# Shaping an antibody against an Acidocella DUF465 protein

Our target is the DUF465 domain-containing protein from unclassified Acidocella.

Target sequence: MPEPILPILEAMKASHSLHLERLLKFKEAGGKLDGDPNHETIEELINRERLAVSRFASSIEHMSKLHA

Starting antibody Fv, with heavy (HC) and light (LC) chains each numbered sequentially: VH: QVQLVQSGAEVKKPGASVKVSCKASGYTFTSNLIHWVRQAPGQGLEWMGTISPNSGKTNYAQKFQGRVSMTRDTSTSTVYMELSSLRYEDTAVYYCARQELILNTRTGTLLFPGLDYWGQGTLVTVSS VL: QSVLTQPASVSGSPGQSITISCTGTSSDVGRIDFVSWYQQHPGKAPKLMIYEVSNRASGVSSRFSGSKSGNTASLTISGLQAEDEADYYCFSDGTGGKDVFGGGTKLTVL

Predicted structure:
């Protein structure tokens, strides 16, 4: 069980990191909004992805210590 | 109609610098990224870097770090790429290209439709 | 030698289908999740054909399609025509100066 979970956690962290990277690129460029600008802001999306990356990073560190 | 119009061909000596301009029209200049891409004779496309016309922030390929400078002038809707310490191998056609960035606010999804409009290219020849 | 590996050349006959591959060679650059494809005829600027793996750019024939499997993106051209003879490049965007083109593939229509 421990071995299969680490690759899954790494993949999830990578997915959220990629999405965060693209959100930051969008914010920097001042890109186009398609839809209601007040629905969910670029800042809210960025904060959510940062939190997700941090949570998976912590889980990976924890599980890695259990296998060391 | 979206257009990117570049400055004319240049002939330079080794060790000199060149500054190529790219004037944008037909869209909101500050809502896209501008990429610079070069192509040496008979060679493939080589990515050089980006500039955000909105913020002025740049990202350069490692190969060009220290020799390339990208700037913009929002009052003229123009971006510039300057390459210094020119060598013979810098002989190439230099392109600017735009990339739109779109956020769907209902789903939170991003769409980056690629480099959809390109300038006509600027030949820079480095020759003694 | 690009982080994105493409075959140097491919060929096909009119009416056939051909596929051009684009394989990433590093996990931190050359990501294919959002790859785009460009066609370039001699002496002309590149033209966007496919973006974000499988979306056709405006005005691009439905004969062009894109896909991915594992760490390899593919451009497929069906019903091959003489005007499809060109160079084809895949492109991966990244952050911090890690955007990269593949080395390019020369398509010959025989």
């Amino acid at each position: 069980m421990p071995e299969p979970i680490l690759p899954i956690l790494e993949a999830m962290k990578a997915s959220h990191s990629l999405h965060l990277e693209r959100l930051l690129k969008f914010k920097e460029a001042g890109g186009k909004l398609d839809g209601d600008p007040n629905h969910e802001t670029i800042e809210e999306l960025i904060n959510r992805e940062r939190l997700a990356v941090s949570r998976f990073a912590s889980s990976i560190e924890h599980m890695s210590k259990l296998h060391a | 109609q979206v257009q990117l119009v570049q400055s004319g061909a240049e002939v330079k000596k080794p060790g000199a610098s060149v500054k190529v301009s790219c004037k944008a029209s037909g869209y909101t200049f500050t809502s896209n990224l501008i990429h610079w891409v070069r192509q040496a004779p008979g060679q493939g496309l080589e990515w050089m870097g980006t500039i955000s016309p909105n913020s002025g922030k740049t990202n350069y390929a490692q190969k060009f770090q220290g020799r390339v400078s990208m700037t913009r002038d929002t009052s003229t809707s123009t971006v510039y790429m300057e390459l210094s310490s020119l060598r013979y191998e810098d002989t190439a056609v230099y392109y600017c290209a735009r990339q739109e960035l779109i956020l769907n606010t209902r789903t939170g999804t991003l769409l980056f439709p690629g480099l959809d409009y390109w300038g006509q290219g600027t030949l820079v020849t480095v020759s003694s | 030698q690009s982080v994105l590996t493409q075959p140097a050349s491919v060929s096909g006959s009119p009416g056939q289908s051909i596929t051009i591959s684009c394989t990433g060679t590093s996990s931190d650059v050359g990501r294919i999740d959002f790859v785009s494809w460009y066609q370039q005829h001699p002496g002309k600027a590149p033209k966007l054909m496919i973006y974000e793996v499988s979306n056709r750019a405006s005005g691009v024939s439905s004969r062009f399609s894109g896909s991915k499997s594992g760490n390899t993106a593919s451009l497929t051209i069906s019903g091959l025509q003489a005007e499809d003879e060109a160079d084809y490049y895949c492109f991966s965007d990244g952050t911090g100066g890690k955007d990269v083109f593949g080395g390019g593939t020369k398509l010959t229509v025989l």

Every structure and binding outcome here comes from computation, and none from experiment.

## The light chain and the target helix

We begin with LC R31V, G94E and T95S. In the parent, our best design so far, R31 lies against target L18 and forms a salt bridge with target E21. The G94 backbone hydrogen-bonds to target K25, and T95 touches target E21.

This candidate scores about level with the parent, which we keep. LC E94 pairs with target R22 and K25, while V31 and S95 make no lasting contact. Gains and losses may simply cancel.

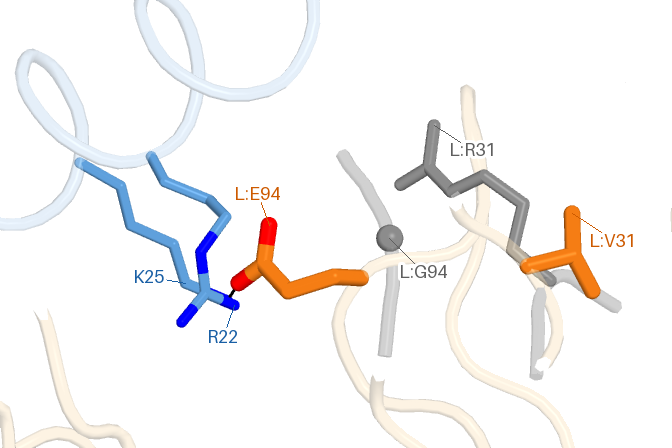
LC G94E and R31V near target R22 and K25, with the old binder overlaid on the new pose, old side chains gray, new ones orange and target residues blue. Only one of the repeated predictions is pictured each time, with dashes for its possible hydrogen bonds; some don't hold up in repeat predictions, and the text doesn't count them.

## The heavy-chain loops along the helix

Now take HC N54Y and F112M. N54, in CDR-H2, hydrogen-bonds to the backbone of target E28 and touches A29. F112, in CDR-H3, rests on target R22 and K25.

The calculation strongly disfavors the pair. It yields no reliable bound arrangement, so contacts cannot tell us why.

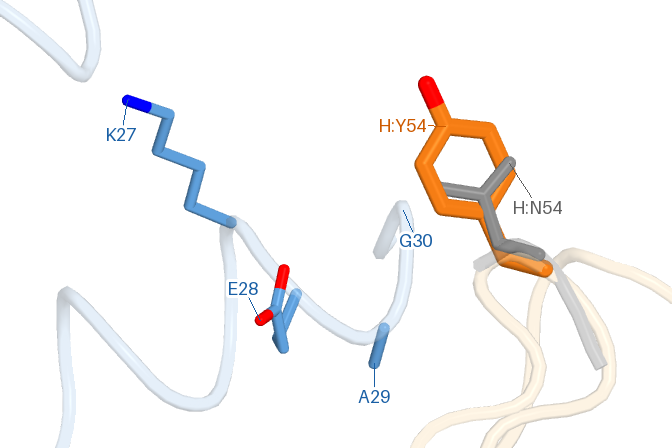
HC N54Y beside target K27, E28, A29 and G30.

What about HC L33Y, L110S and F112L? L33, in CDR-H1, covers target K25 and A29; L110 meets target R22, L23 and F26; and F112 lies on target R22 and K25.

This candidate scores far below the parent, and its placement is again uncertain. Putting a small polar serine against leucine and phenylalanine could be costly, but we cannot separate the replacements.

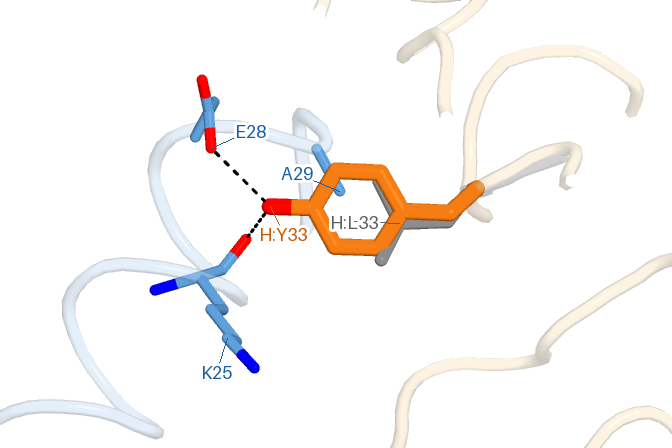
HC L33Y with target K25, E28 and A29.

Next come HC L110V and P113I, both in CDR-H3. L110 sits on target R22, L23 and F26, whereas P113 has no regular partner on the target.

The candidate is expected to be a stronger binder and becomes the parent. HC V110 keeps the same neighbors and adds a hydrogen bond from its backbone to target R22, though HC L101 leaves target A29. Valine may fit more snugly, or removing proline may let the loop settle.

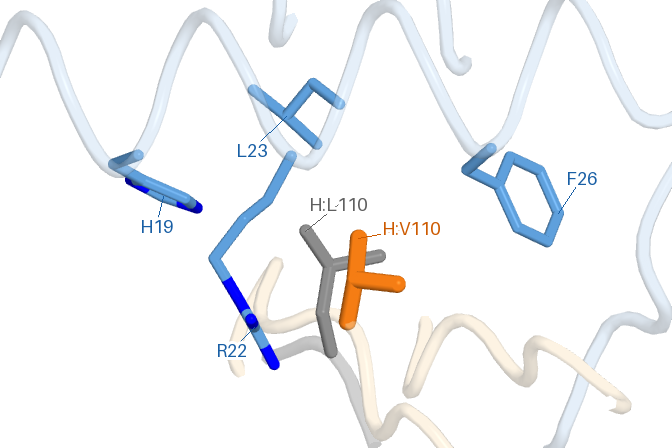
HC L110V among target H19, R22, L23 and F26.

On that background, consider HC L103A and G108T. L103 contacts target F26, L33 and L45, and pairs backbone to backbone with K32 and D34 of the target strand. The G108 backbone bonds to target H19.

These replacements are expected to hurt badly. HC A103 loses target L45 and the strand pairing, HC L101 and T105 lose backbone bonds too, and HC T108 now touches L45. Perhaps leucine's reach helps hold the loop in register.

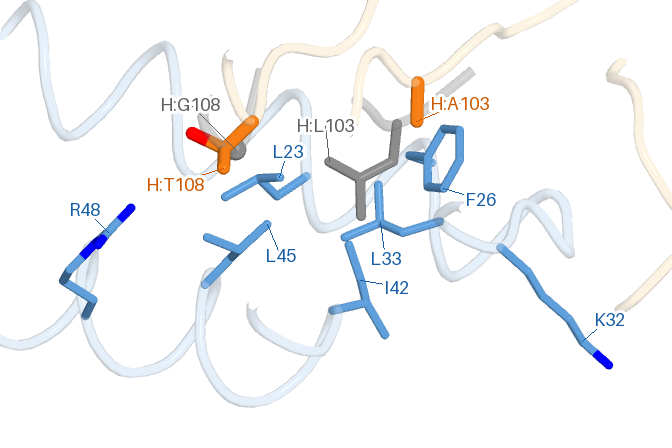
HC L103A and G108T with target residues including F26, K32, L33 and L45.

Our next candidate combines HC N32S, T58A and F112I. N32 grazes target A29, T58 makes no sustained contact, and F112 leans on target R22 and K25.

The calculation favors it, so all three replacements carry forward. HC I112 packs against target R22 alone. Elsewhere, HC S55 bonds to target E28, HC N54 reaches target G30, and HC I102 meets target D34. Salt bridges from HC K57 to target E28 and from LC D93 to target R22 disappear. The loops may be seating better overall, though no single replacement can claim that.

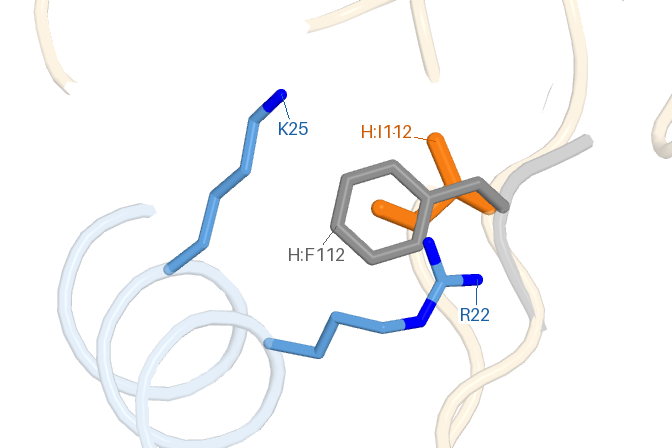
HC F112I next to target R22 and K25.

## The charged side of the helix and the CDR-H3 tip

Let's turn to HC S52G with LC D93K. S52 touches target E28 and hydrogen-bonds to its backbone, while D93 forms a salt bridge with target K25.

We get a candidate expected to be a much weaker binder. HC G52 disengages, LC K93 only skims target E21, and HC N54 loses its hold on target E28 through G30. Reversing a charge beside lysine and loosening CDR-H2 are both plausible costs.

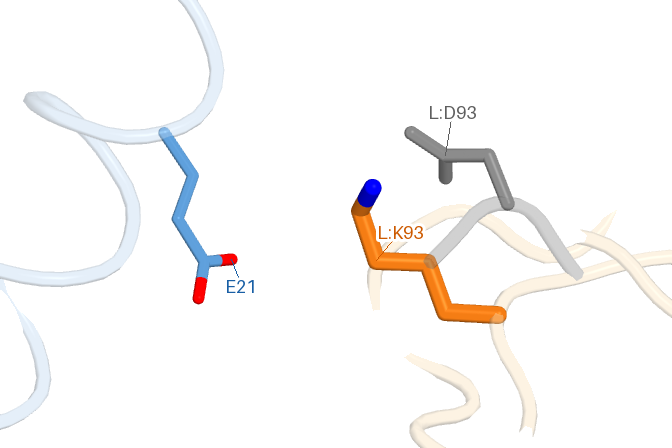
LC D93K near target E21, with the old binder superimposed on the new pose.

Then we have HC S32A and L111R. S32 only brushes target A29, and L111 does the same to target R22.

The calculation sees little difference, and the parent stays. Both new residues remain at the margin, which probably explains why even an added charge is tolerated.

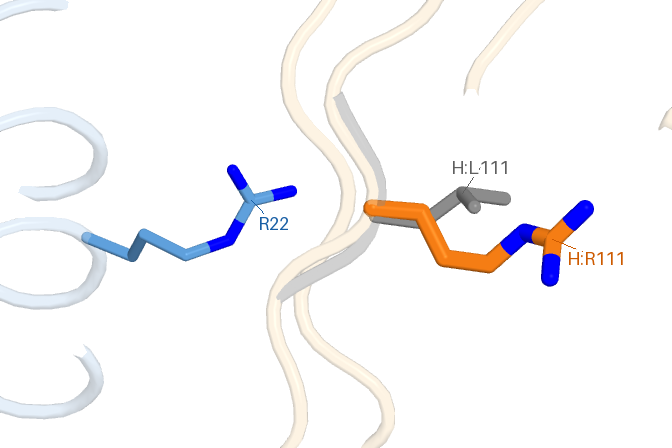
HC L111R alongside target R22.

Suppose we combine HC S52R with LC F34S and D99E. S52 bonds to the backbone of target E28, F34 covers target L18 and R22, and D99 is just within reach of target K25.

This scores below the parent. LC E99 gains a salt bridge to K25, but LC S34 hardly meets the target, and HC R52 touches E28 without the hydrogen bond. HC N54 and K57 also lose packing. The new charge pair apparently cannot repay those losses.

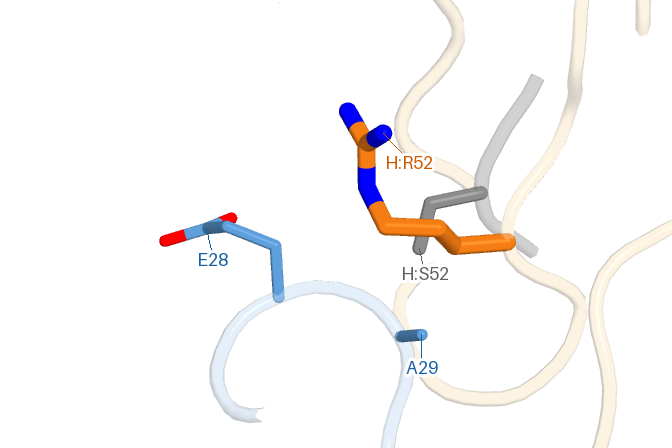
HC S52R beside target E28 and A29.

Here are HC K57N, G108Y and V110F. K57 rests against target E28, the G108 backbone bonds to target H19, and V110 nestles against target R22, L23 and F26.

The combination is heavily disfavored by the calculation. HC N57 hydrogen-bonds to E28, but HC F110 loses L23. HC Y108 trades H19 for target L45 and the backbone of target E40, while HC L103 loses L45. The aromatic rings may crowd the loop out of position.

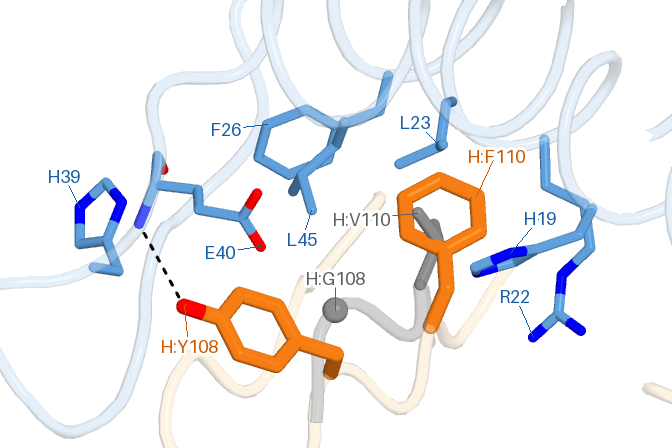
HC V110F and G108Y with target residues including H19, L23, F26, E40 and L45.

## The target strand and its neighbors

Now look at HC S52T and L101V. S52 holds the backbone of target E28. L101 lies across target K25 and F26 and pairs with the backbone of target K32.

These replacements are expected to hurt. HC V101 keeps F26 and the backbone pairing but exchanges K25 for target A29. HC T52 also shifts to A29, and neither it nor HC N54 bonds to E28. Both new side chains branch close to the backbone, which may fit poorly here.

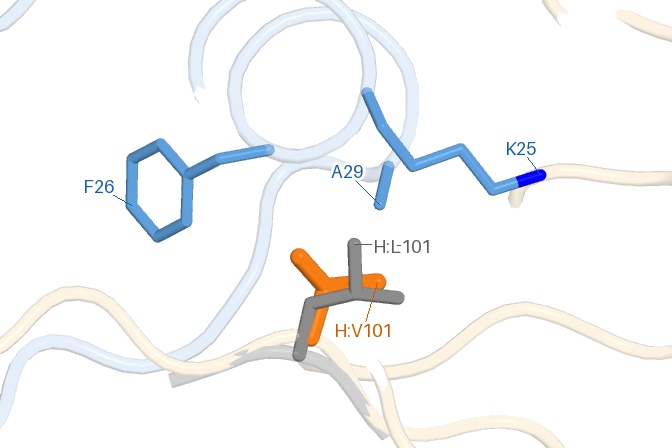
HC L101V with target K25, F26 and A29.

How about HC I102E with LC R31K? I102 sits against target D34, while R31 in this parent only grazes target L18 and E21.

The candidate scores far below the parent. HC E102 leaves D34 and merely brushes target F26, HC T105 loses a hydrogen bond to the D34 backbone, and LC K31 has no stable contact. Repulsion between glutamate and aspartate is a reasonable suspect, though that replacement is not tested alone.

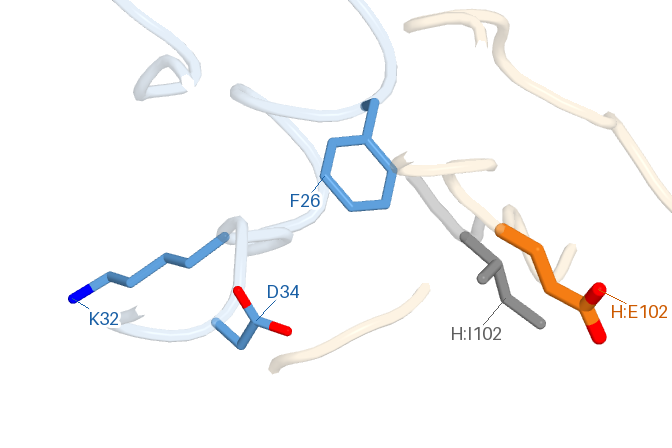
HC I102E near target F26, K32 and D34.

Next, HC S31I accompanies HC L103I. S31 lightly skirts target A29 through K32. L103 pairs with the strand and touches target F26, L33 and L45.

The calculation disfavors this by a wide margin. HC I31 gains packing on target G31 and K32, and HC I103 keeps the strand pairing but misses L45. HC S52, N54 and I102 lose some packing as well. Alanine at HC 103 also misses L45, suggesting that leucine's shape matters, although each variant comes with another replacement.

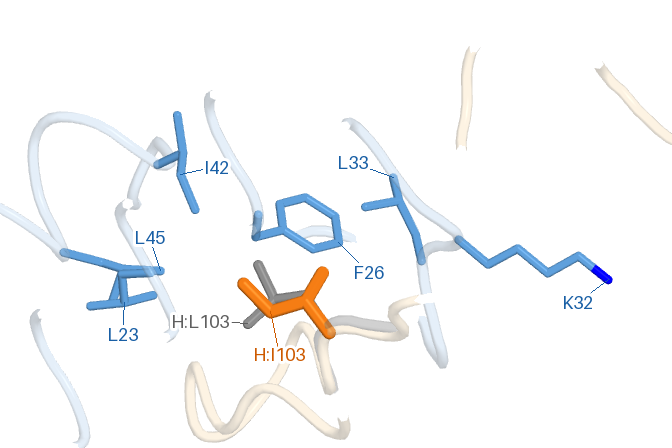
HC L103I among target L23, F26, K32, L33, I42 and L45.

Consider HC N54S and L101S. N54 bonds to the backbone of target E28 and touches A29 and G30. L101 spans target K25 and F26 while pairing with K32.

This is expected to be a weaker binder. HC S101 retains only the backbone pairing, and HC S54 makes just glancing contact. Other contacts appear, including HC N59 with target E28, but the serines probably leave too much surface uncovered.

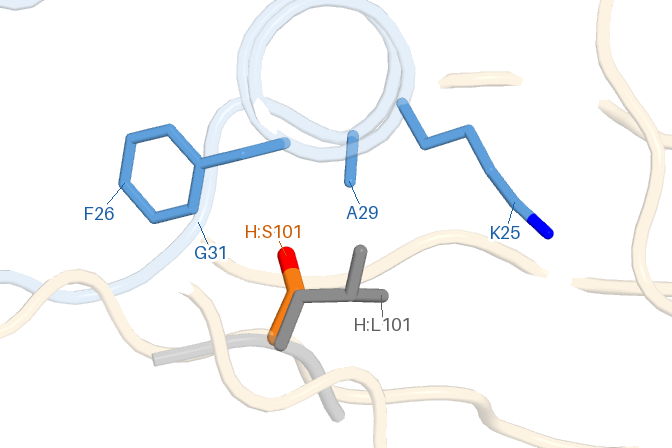
HC L101S with target K25, F26, A29 and G31.

Another candidate joins HC L101N to LC E52P. L101 covers target K25 and F26, and E52, in CDR-L2, forms a salt bridge with target R22.

It scores far below the parent. HC N101 keeps F26 and the backbone bond to target K32 but loses K25, and LC P52 offers no salt bridge. Poorer nonpolar packing and the missing charge pair may both contribute.

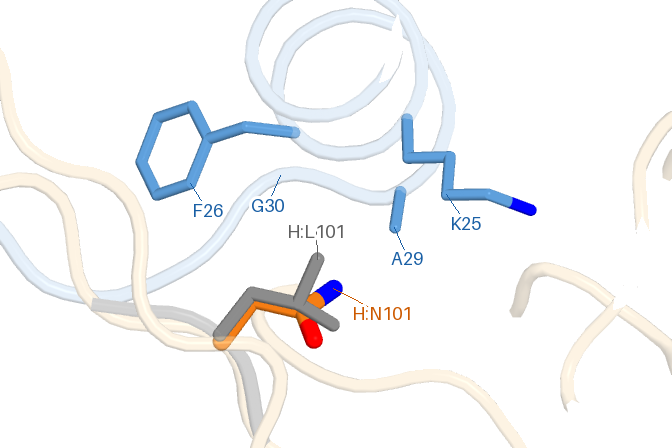
HC L101N beside target K25, F26, A29 and G30.

## The CDR1 loops at the rim

Take HC S32A with LC R31T. S32 makes faint contact with target A29, as R31 does with target L18 and E21.

The calculation has no real preference, so we keep the parent. HC A32 still brushes A29, LC T31 has no persistent partner, and HC I102 loses its packing on target D34. Both replaced positions seem to bear little load.

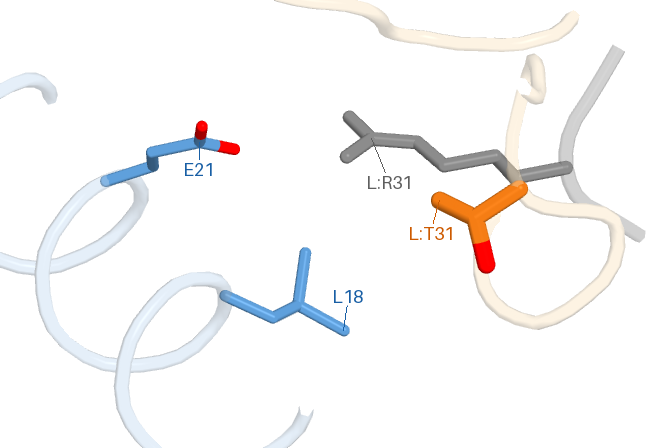
LC R31T near target L18 and E21.

## The whole interface

Our best design carries HC L110V and P113I, followed by HC N32S, T58A and F112I. It scores far above the starting antibody, and its interface is predicted with confidence.

Its sequence is: VH: QVQLVQSGAEVKKPGASVKVSCKASGYTFTSSLIHWVRQAPGQGLEWMGTISPNSGKANYAQKFQGRVSMTRDTSTSTVYMELSSLRYEDTAVYYCARQELILNTRTGTVLIIGLDYWGQGTLVTVSS VL: QSVLTQPASVSGSPGQSITISCTGTSSDVGRIDFVSWYQQHPGKAPKLMIYEVSNRASGVSSRFSGSKSGNTASLTISGLQAEDEADYYCFSDGTGGKDVFGGGTKLTVL

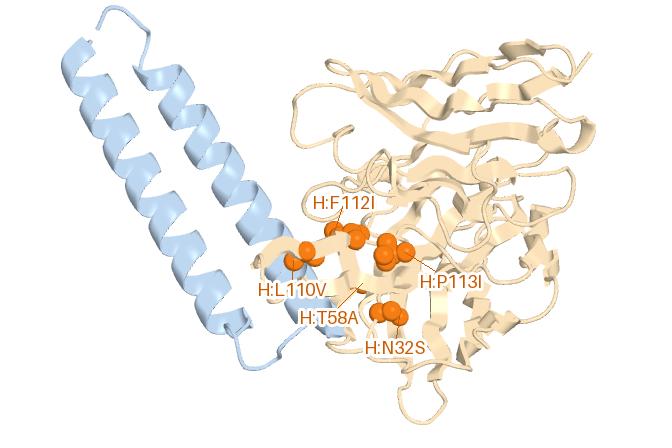
The whole final complex, with the target pale blue, the binder pale orange and side chains that differ from the start as orange spheres.

So what does this target want? Most replacements come in groups, so we are reading patterns. The predictions favor a CDR-H3 that pairs its backbone with target K32 and D34 through HC L101, L103 and T105. They prefer leucine at HC 101 to span target K25 and F26, and leucine at HC 103 to reach target L45. The favored loop also has nonpolar I102, glycine at 108, and aliphatic V110 and I112 against the helix.

Around that core, the predictions favor small polar HC S52, N54 and S55 bonding to target E28, nonpolar HC L33 and aromatic LC F34 on the helix, and acidic LC E52 and D93 facing target R22 and K25. HC 32, HC 111 and LC 31 appear to leave room for variation.

The calculation steers us away from shortening or reshaping the CDR-H3 leucines at HC 101 and 103, adding bulk at HC 108 and 110, placing an acid beside target D34, or giving up the CDR-H2 hydrogen bonds and those light-chain salt bridges.